# Fitting a minibinder to the sheet of a cupin domain

The target is a cupin type-1 domain-containing protein from Actinomycetes: MEAVALPGGGSFLLLEDSENSEGLFGANRLVLAAGANGTRPHHHTKSTEIFYVLDGTMEFLVDGELSSVRKGGLVVVPPGTVHAFGASADGPAEFFAVLTPGIVRFEYFRQLGRIARGEAEWDSMDELHDRFDVHFDGDPEWR

The starting design is an 83-residue minibinder: MKLVNVPENPSPGVKKLLKRAEKFLKKAGEPLYAVLLELDGNESEDPDEKINLAVTYERDGRHFLAILYFKNGKIKIFVLQIT

Folding the sequences together gives this model.
């Protein structure tokens, strides 16, 4: 099981890159430090994303609506829907995320890890976003 | 088991997926959620191949994901351990 540190705090466990399921889904488990953001607002064009909170409390922005989701809660984000997420300020949070259909995206997250370790620059992500179906939109100050 | 995105009058394909999921879960673990997914970009002529059912469940303190889907007229299940 591969672990990748995230820029800005937290870590990423790479579970499934869709190859073992012939593109059926991709799946990752994440831990975020208290108050840390997971992503800025973005959408996917091809896949539904499912979030399941394993521990702590997450805050989600989904289609302009903010919510808090505790352990055992589920969030479903259809394709084209702008969303963002992070841990609440009260403590760290752990969750898993599934994209279905899956996209081979482990190299996207590995590049984030290189940035977190000072081995690459943020602008190295500019050409990866379209390739891996990550389309930023909305206000980065979403909470 | 909490149903998400499942209409009150589901199609025959959705009913088959739900029934198969219930059978699977009797041996697999405690169900949490079942999420119906519609695949807009799928080019198959079979309407059953345009839907998936994602099921989360717990067994022995561990979390699992099972995706149920149609392939060649048969329901298949792909299982991933999450924790």
């Amino acid at each position: 099981m591969e672990a990748v540190a995230l820029p800005g705090g937290g870590s990423f466990l790479l579970l499934e890159d869709s190859e073992n399921s012939e593109g059926l889904f991709g799946a990752n488990r994440l831990v975020l430090a208290a108050g840390a953001n997971g992503t800025r607002p973005h959408h996917h064009t091809k896949s539904t994303e499912i979030f399941y909170v394993l521990d702590g409390t997450m805050e989600f922005l989904v289609d302009g609506e903010l919510s808090s989701v505790r352990k055992g809660g589920l969030v479903v984000v259809p394709p084209g829907t702008v969303h963002a997420f992070g841990a609440s300020a009260d403590g760290p949070a752990e969750f898993f995320a599934v994209l279905t259909p899956g996209i081979v995206r482990f190299e996207y997250f590995r590049q984030l890890g290189r940035i977190a370790r000072g081995e690459a620059e943020w602008d190295s992500m500019d050409e990866l976003h379209d390739r891996f179906d990550v389309h930023f939109d909305g206000d980065p100050e979403w909470r | 088991m909490k149903l998400v995105n499942v209409p009150e009058n589901p199609s025959p394909g959705v009913k088959k997926l739900l029934k198969r999921a219930e059978k699977f879960l009797k041996k697999a673990g405690e169900p949490l959620y079942a999420v119906l997914l519609e695949l807009d970009g799928n080019e198959s002529e079979d309407p059953d191949e345009k839907i998936n059912l994602a099921v989360t469940y717990e067994r022995d303190g561990r979390h699992f994901l099972a995706i149920l889907y149609f392939k060649n007229g048969k329901i298949k299940i792909f299982v991933l351990q999450i924790t």

The site is a largely hydrophobic face of the target's β-sheet, including Ile50, Tyr52, Leu74, Val76, Phe96 and Val98. On one flank the target presents Leu24 and Phe25 beside the acidic Glu16 and Glu22, and on another, Arg29 and Leu54. The binder covers this surface with its own strands.

All structures and binding outcomes here are computed, not measured. Each candidate is made from, and compared with, the parent sequence, meaning the best binder so far.

## The binder's strands 2 to 4

The first change is V55I, on strand 3, where the binder's Val55 makes no lasting contact with the target. Following it, the complex shows essentially unchanged predicted binding. Isoleucine does not engage the target either, so its extra carbon presumably has nothing to offer.

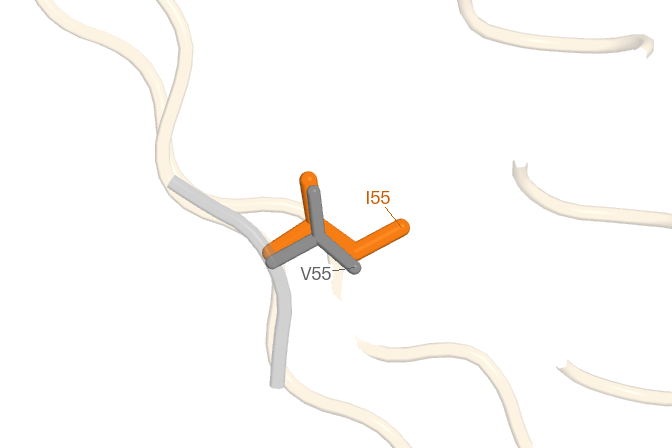
V55I, with no target residue near enough to draw; close-ups show the old side chain in gray, the new in orange and target residues in blue. Each close-up shows one of several predicted models, with close polar atoms joined by dashes; the text counts only contacts that most of the models share.

Y33N replaces a strand 2 tyrosine that lies against target Tyr52 and Leu74 and hydrogen-bonds to the backbone of target Gly72. For this variant, predicted binding deteriorates sharply. No reliable placement of the binder emerges. Asparagine is probably too short and polar to cover the same surface.

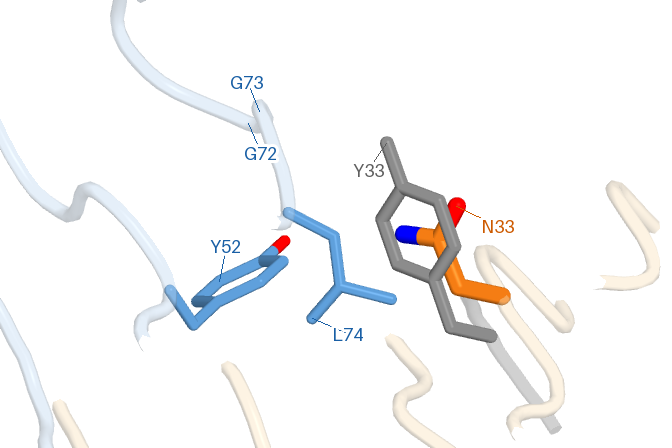
Y33N beside target Tyr52, Gly72, Gly73 and Leu74.

Y33M exchanges the same ring and its hydrogen bond for a flexible hydrophobic chain. The computed consequence for complex formation is a large loss, and the binder's position is again uncertain. Hydrophobicity alone seems insufficient, though we cannot tell whether the ring or the hydroxyl matters more.

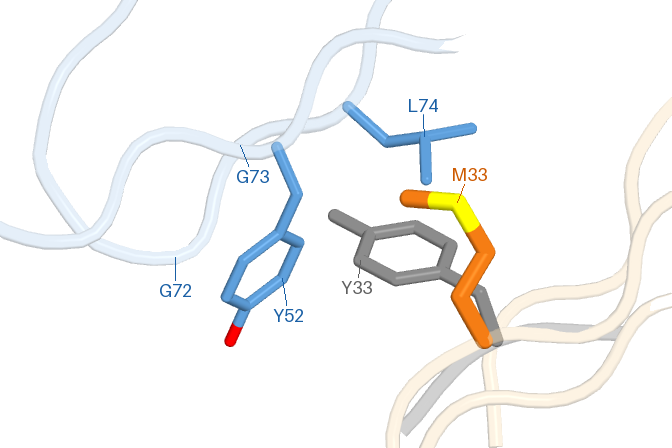
Y33M, laid onto the parent's pose, with target Tyr52, Gly72, Gly73 and Leu74.

On strand 4, K71Y removes a lysine that forms a salt bridge with target Glu22. Under this change, the interface is expected to become weaker. The modelled arrangement is too uncertain for reading contacts. A bulky ring may sit poorly here, so it does not follow that the salt bridge is essential.

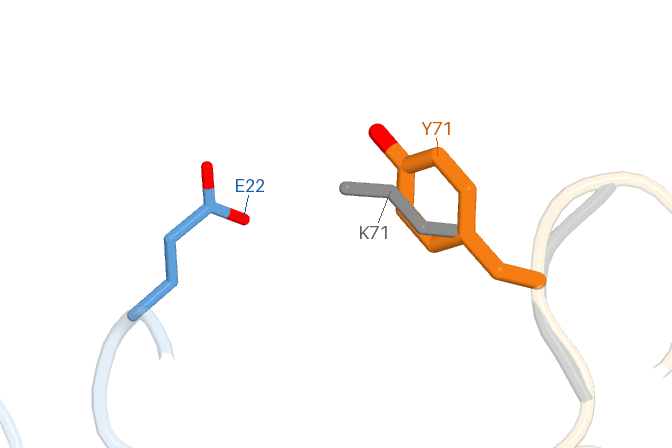
K71Y, laid onto the parent's pose, with target Glu22.

T56F puts a ring on strand 3, where threonine touches only target Phe96. Following T56F, the complex shows greatly improved predicted binding, and this candidate becomes the parent sequence. The phenylalanine reaches target Ile50, Tyr52 and Leu74 as well as Phe96, probably filling a hydrophobic space that threonine leaves open.

Its neighbours adjust too. Binder His63 gains a hydrogen bond to target Tyr52, and binder Leu65 and Leu80 now meet target Phe96, while binder Val35, Ile82 and Thr83 give up some packing.

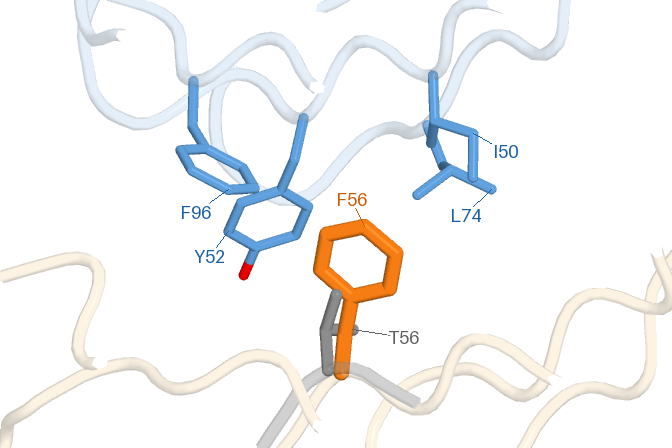
T56F among target Ile50, Tyr52, Leu74 and Phe96.

## Strand 2 and the chain ends

L32M/I82N alters binder Leu32, which grazes target Tyr52, and binder Ile82, which rests against target Arg29, Leu54 and Phe96 and makes a backbone hydrogen bond to that arginine. Modelled binding deteriorates severely for this pair. Methionine remains marginal, while asparagine hydrogen-bonds to target Arg29 but loses the packing. Contacts shift elsewhere, and binder Phe56 parts from target Phe96. Lost hydrophobic cover at 82 is a plausible cause, but neither change is tested alone.

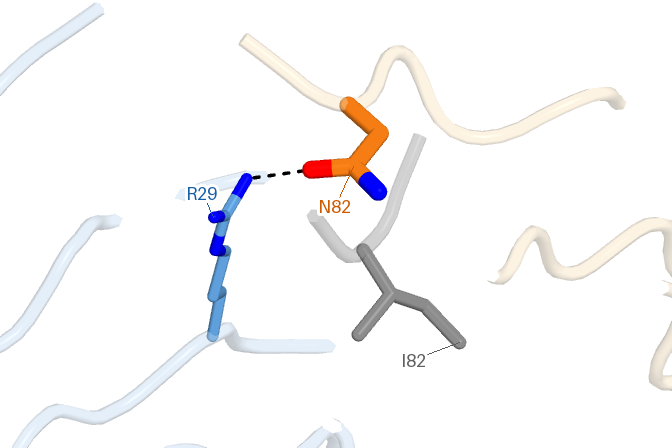
I82N with target Arg29, the old binder laid onto the new pose.

In V4E/V35M, binder Val4 only brushes target Leu74 and Val76, whereas binder Val35 sits against target Ile50 and Val76. The predicted consequence is a large loss of binding, with no dependable structure for the complex. A charge beside hydrophobic residues could be responsible, as could a longer chain in a snug space.

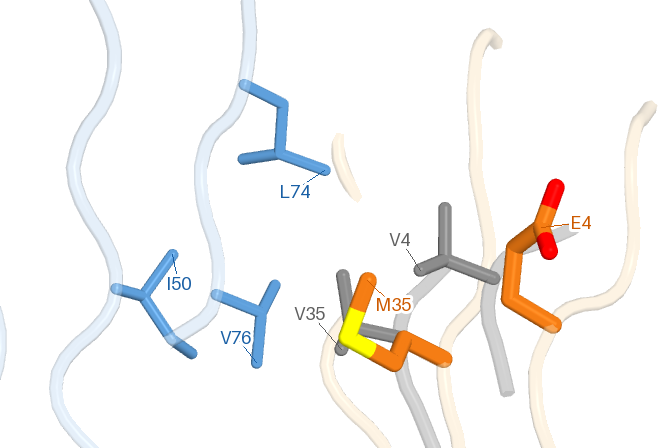
V4E/V35M with target Ile50, Leu74 and Val76.

## The flanks of the site

H63Y replaces the strand 4 histidine that both touches and hydrogen-bonds to target Tyr52. The interface is expected to become neither stronger nor weaker. Tyrosine lies against target Tyr52 and Leu54 without the hydrogen bond, so that bond appears dispensable.

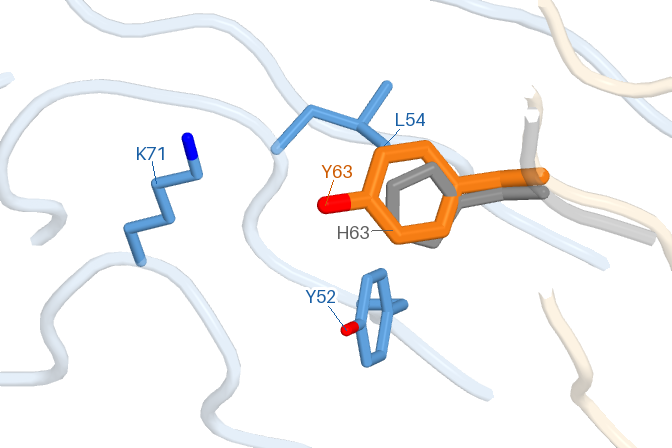
H63Y with target Tyr52, Leu54 and Lys71.

F78R changes a strand 5 phenylalanine that contacts target Ser21, Leu24 and Phe25. Following it, the complex shows improved computed binding, and the arginine joins the parent sequence. It keeps those contacts, adding a salt bridge to target Glu16 and a hydrogen bond to the backbone of target Asn20. A long aliphatic stem with a positive tip probably suits this boundary between hydrophobic and acidic surface, whatever each bond is worth.

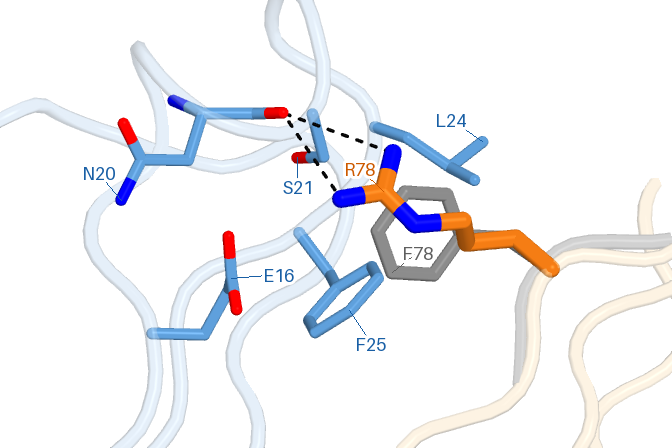
F78R with target Glu16, Asn20, Ser21, Leu24 and Phe25.

V4I enlarges the strand 1 valine that skims target Leu74 and Val76. For this variant, predicted binding stays about the same. Isoleucine touches them just as lightly, suggesting that the position is too peripheral for one more carbon to count.

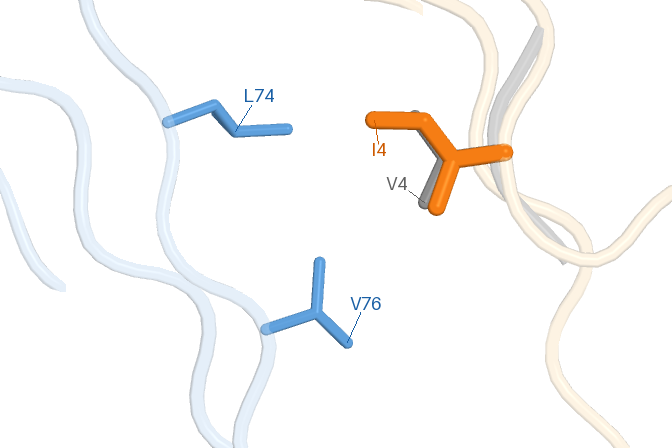
V4I near target Leu74 and Val76.

## The central sheet and the C-terminal loop

L37V/T83N shortens binder Leu37, which meets target Thr48, Ile50 and Thr100, and replaces binder Thr83, which leans on target Leu54. The modelled consequence for binding is a gain, and both changes enter the parent sequence.

Valine keeps the two threonines but lets go of target Ile50, and asparagine only grazes target Arg29 and Leu54. Meanwhile, binder Val35 picks up target Leu74, and binder His63 picks up target Leu54. The sheets may settle together better, but neither change can claim the credit alone.

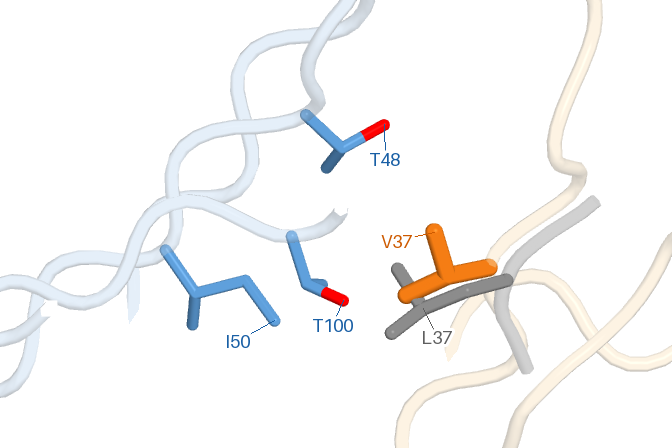
L37V with target Thr48, Ile50 and Thr100.

I82F replaces the isoleucine lying on target Leu54 and Phe96, whose backbone hydrogen-bonds to target Arg29. Under this change, the expected strength of the interface hardly moves. Phenylalanine preserves all of this and reaches target Tyr52, while binder Val35 loses target Leu74. Either hydrophobic side chain seems adequate.

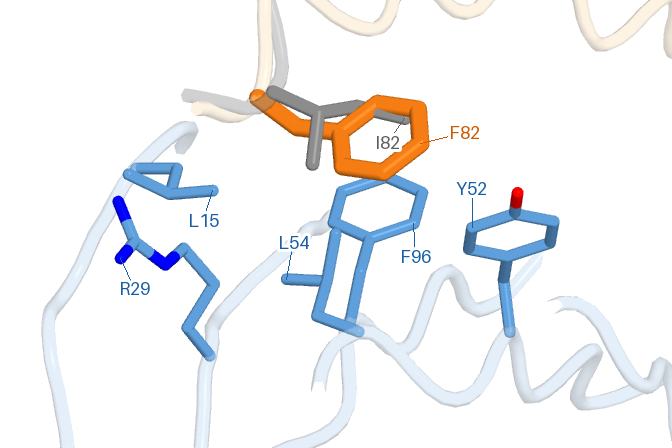
I82F with target Leu15, Arg29, Tyr52, Leu54 and Phe96.

V37I adds a carbon to the valine against target Thr48 and Thr100. The complex then shows much the same predicted binding. Isoleucine restores the contact with target Ile50, so that contact by itself probably decides little.

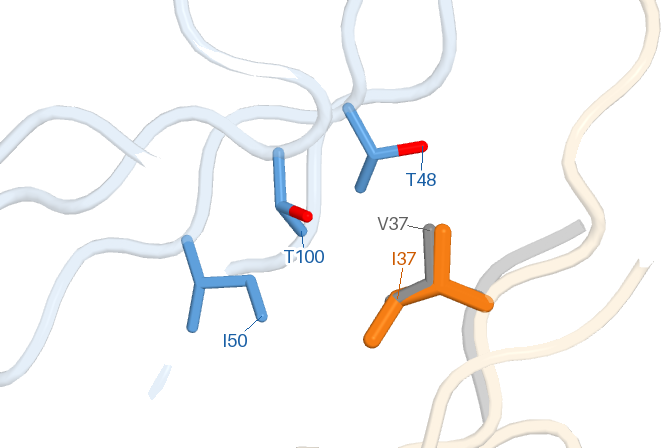
V37I with target Thr48, Ile50 and Thr100.

F56Y adds a hydroxyl to the ring seated among target Ile50, Tyr52, Leu74 and Phe96. For this variant, computed binding remains roughly level. Tyrosine keeps the same partners, although binder His63 slips off target Leu54. The ring appears to be what counts.

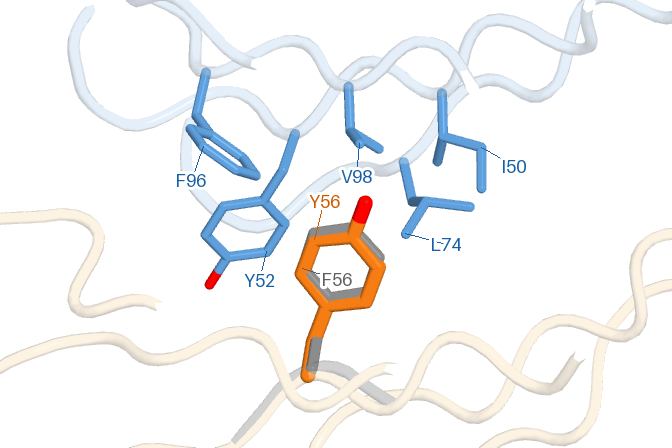
F56Y among target Ile50, Tyr52, Leu74, Phe96 and Val98.

F56Y/I82K combines that change with lysine in place of the isoleucine covering target Leu54 and Phe96. The predicted consequence is a large loss of binding. Lysine still touches target Phe96, but the contact with target Leu54 and the backbone bond to target Arg29 disappear. Binder Tyr56 also loses target Phe96, and binder Val35 loses target Leu74. Since F56Y alone is tolerated, suspicion falls on the lysine, at least in this combination, perhaps because it brings charge onto a hydrophobic patch.

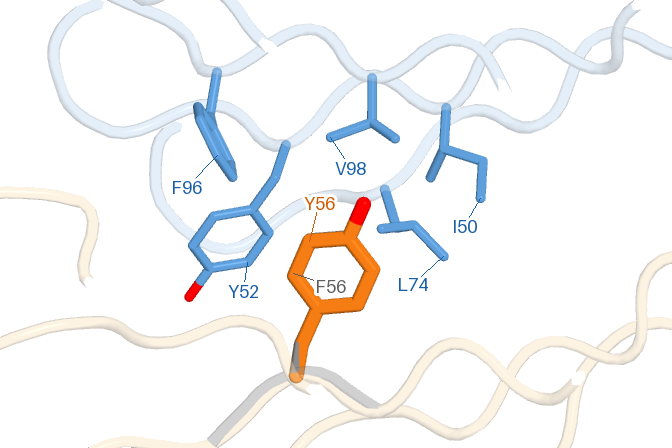
F56Y in the F56Y/I82K candidate, with target Ile50, Tyr52, Leu74, Phe96 and Val98.

## The polar contacts and the sheet between them

R78K replaces the arginine that bonds to target Glu16 and Asn20 and lies along target Ser21, Leu24 and Phe25. The interface is expected to be about as strong as before. Lysine retains only the packing against target Leu24 and Phe25. Arginine's specific bonds therefore look unnecessary, and a flexible, positively charged chain may be enough.

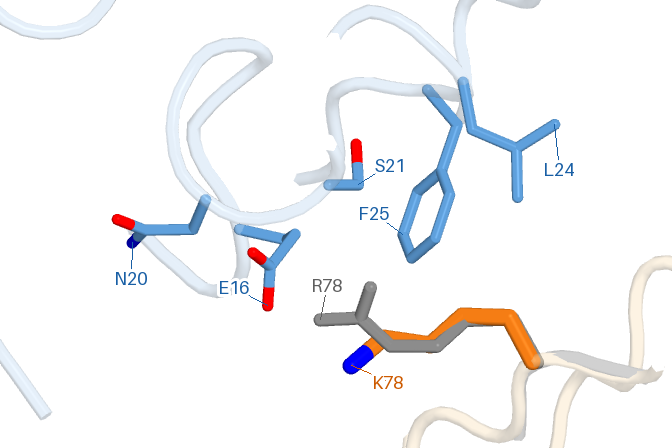
R78K with target Glu16, Asn20, Ser21, Leu24 and Phe25.

D40L/H63T changes binder Asp40, a loop residue with no persistent partner on the target, and binder His63, which touches target Tyr52 and Leu54 and hydrogen-bonds to the former. Following both changes, modelled binding is essentially unaltered. Leucine finds target Pro79, threonine keeps only the packing against target Tyr52, and binder Val35 loses target Leu74. These effects may be small, or they may cancel.

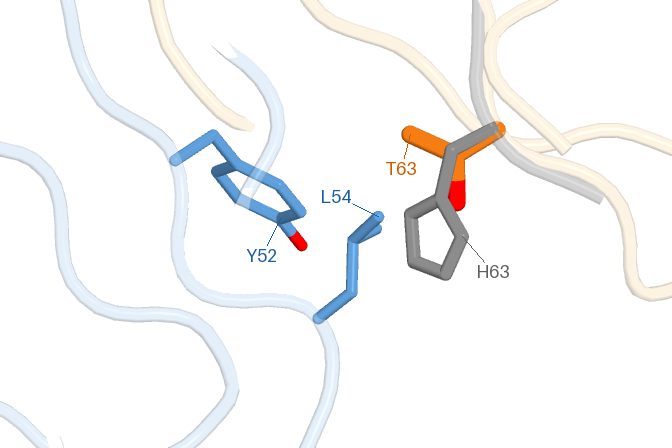
H63T with target Tyr52 and Leu54.

H63A/K71E trims the same histidine and reverses the charge of the lysine paired with target Glu22. For this variant, predicted binding holds about steady. Alanine scarcely reaches target Tyr52, and glutamate has no stable contact. Neither polar interaction seems necessary in this parent sequence. A broken salt bridge is thus a doubtful explanation for K71Y, although that change was made in the starting design.

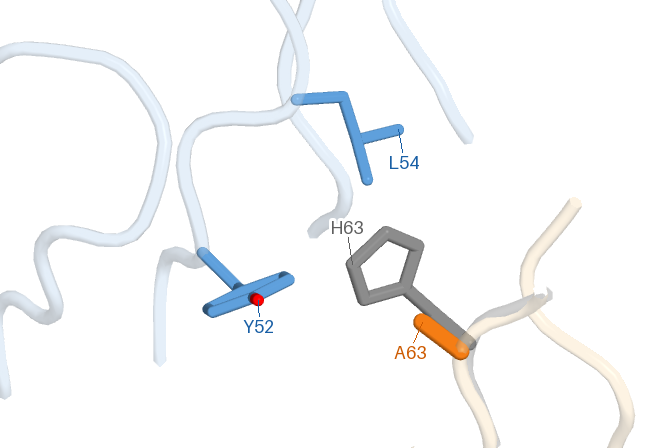
H63A with target Tyr52 and Leu54.

V35Y/F56G enlarges the valine on target Ile50, Leu74 and Val76 and removes the ring among target Ile50, Tyr52, Leu74 and Phe96. Under these changes, the interface is expected to become much weaker. Tyrosine meets target Thr48 and Val76, while glycine holds no contact. Binder Tyr33 loses its bond to target Gly72, and binder Leu65 and Leu80 leave target Phe96, despite some new contacts elsewhere. An emptied centre and crowding at 35 may both contribute.

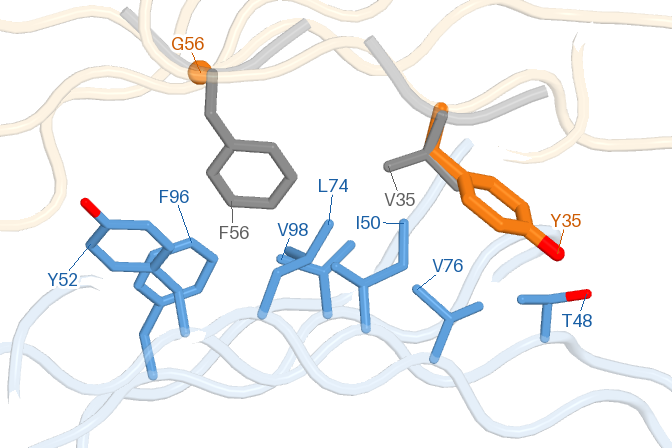
V35Y/F56G with target Thr48, Ile50, Tyr52, Leu74, Val76, Phe96 and Val98.

## The whole interface

The best design carries L37V/T56F/F78R/T83N and is predicted to bind far better than the start, with a confidently modelled interface: MKLVNVPENPSPGVKKLLKRAEKFLKKAGEPLYAVLVELDGNESEDPDEKINLAVFYERDGRHFLAILYFKNGKIKIRVLQIN

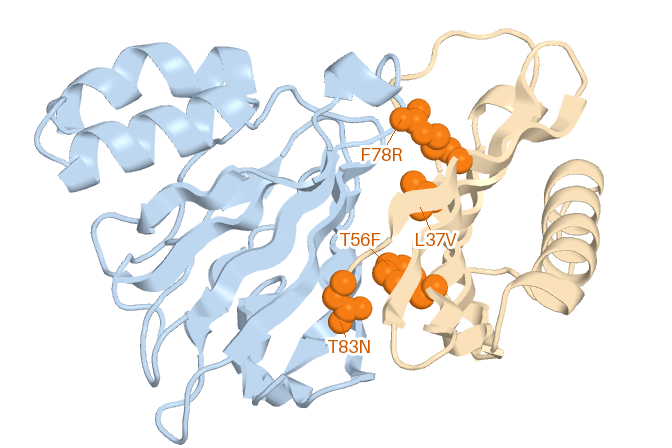
The final complex, with the target pale blue, the binder pale orange and side chains that differ from the start as orange spheres.

Above all, the predictions favor aromatic cover of the target's hydrophobic sheet. That means phenylalanine or tyrosine at binder position 56, among target Ile50, Tyr52, Leu74 and Phe96, and tyrosine at binder position 33, reaching the backbone of target Gly72. Around these they favor valine at 35, valine or isoleucine at 37 (both tried with asparagine at 83), and isoleucine or phenylalanine at 82. Binder Leu65, Ile67 and Leu80 extend the hydrophobic face but are never varied.

At the acidic flank, the predictions favor arginine or lysine at binder position 78. Position 63 accepts varied side chains, and the salt bridge from 71 appears optional in the best design. The changes to avoid are asparagine or methionine at 33, tyrosine at 71 and a small residue at 56. Polar or charged residues at 82, bulk at 35 and glutamate at 4 also look unfavorable, although that evidence comes only from paired changes.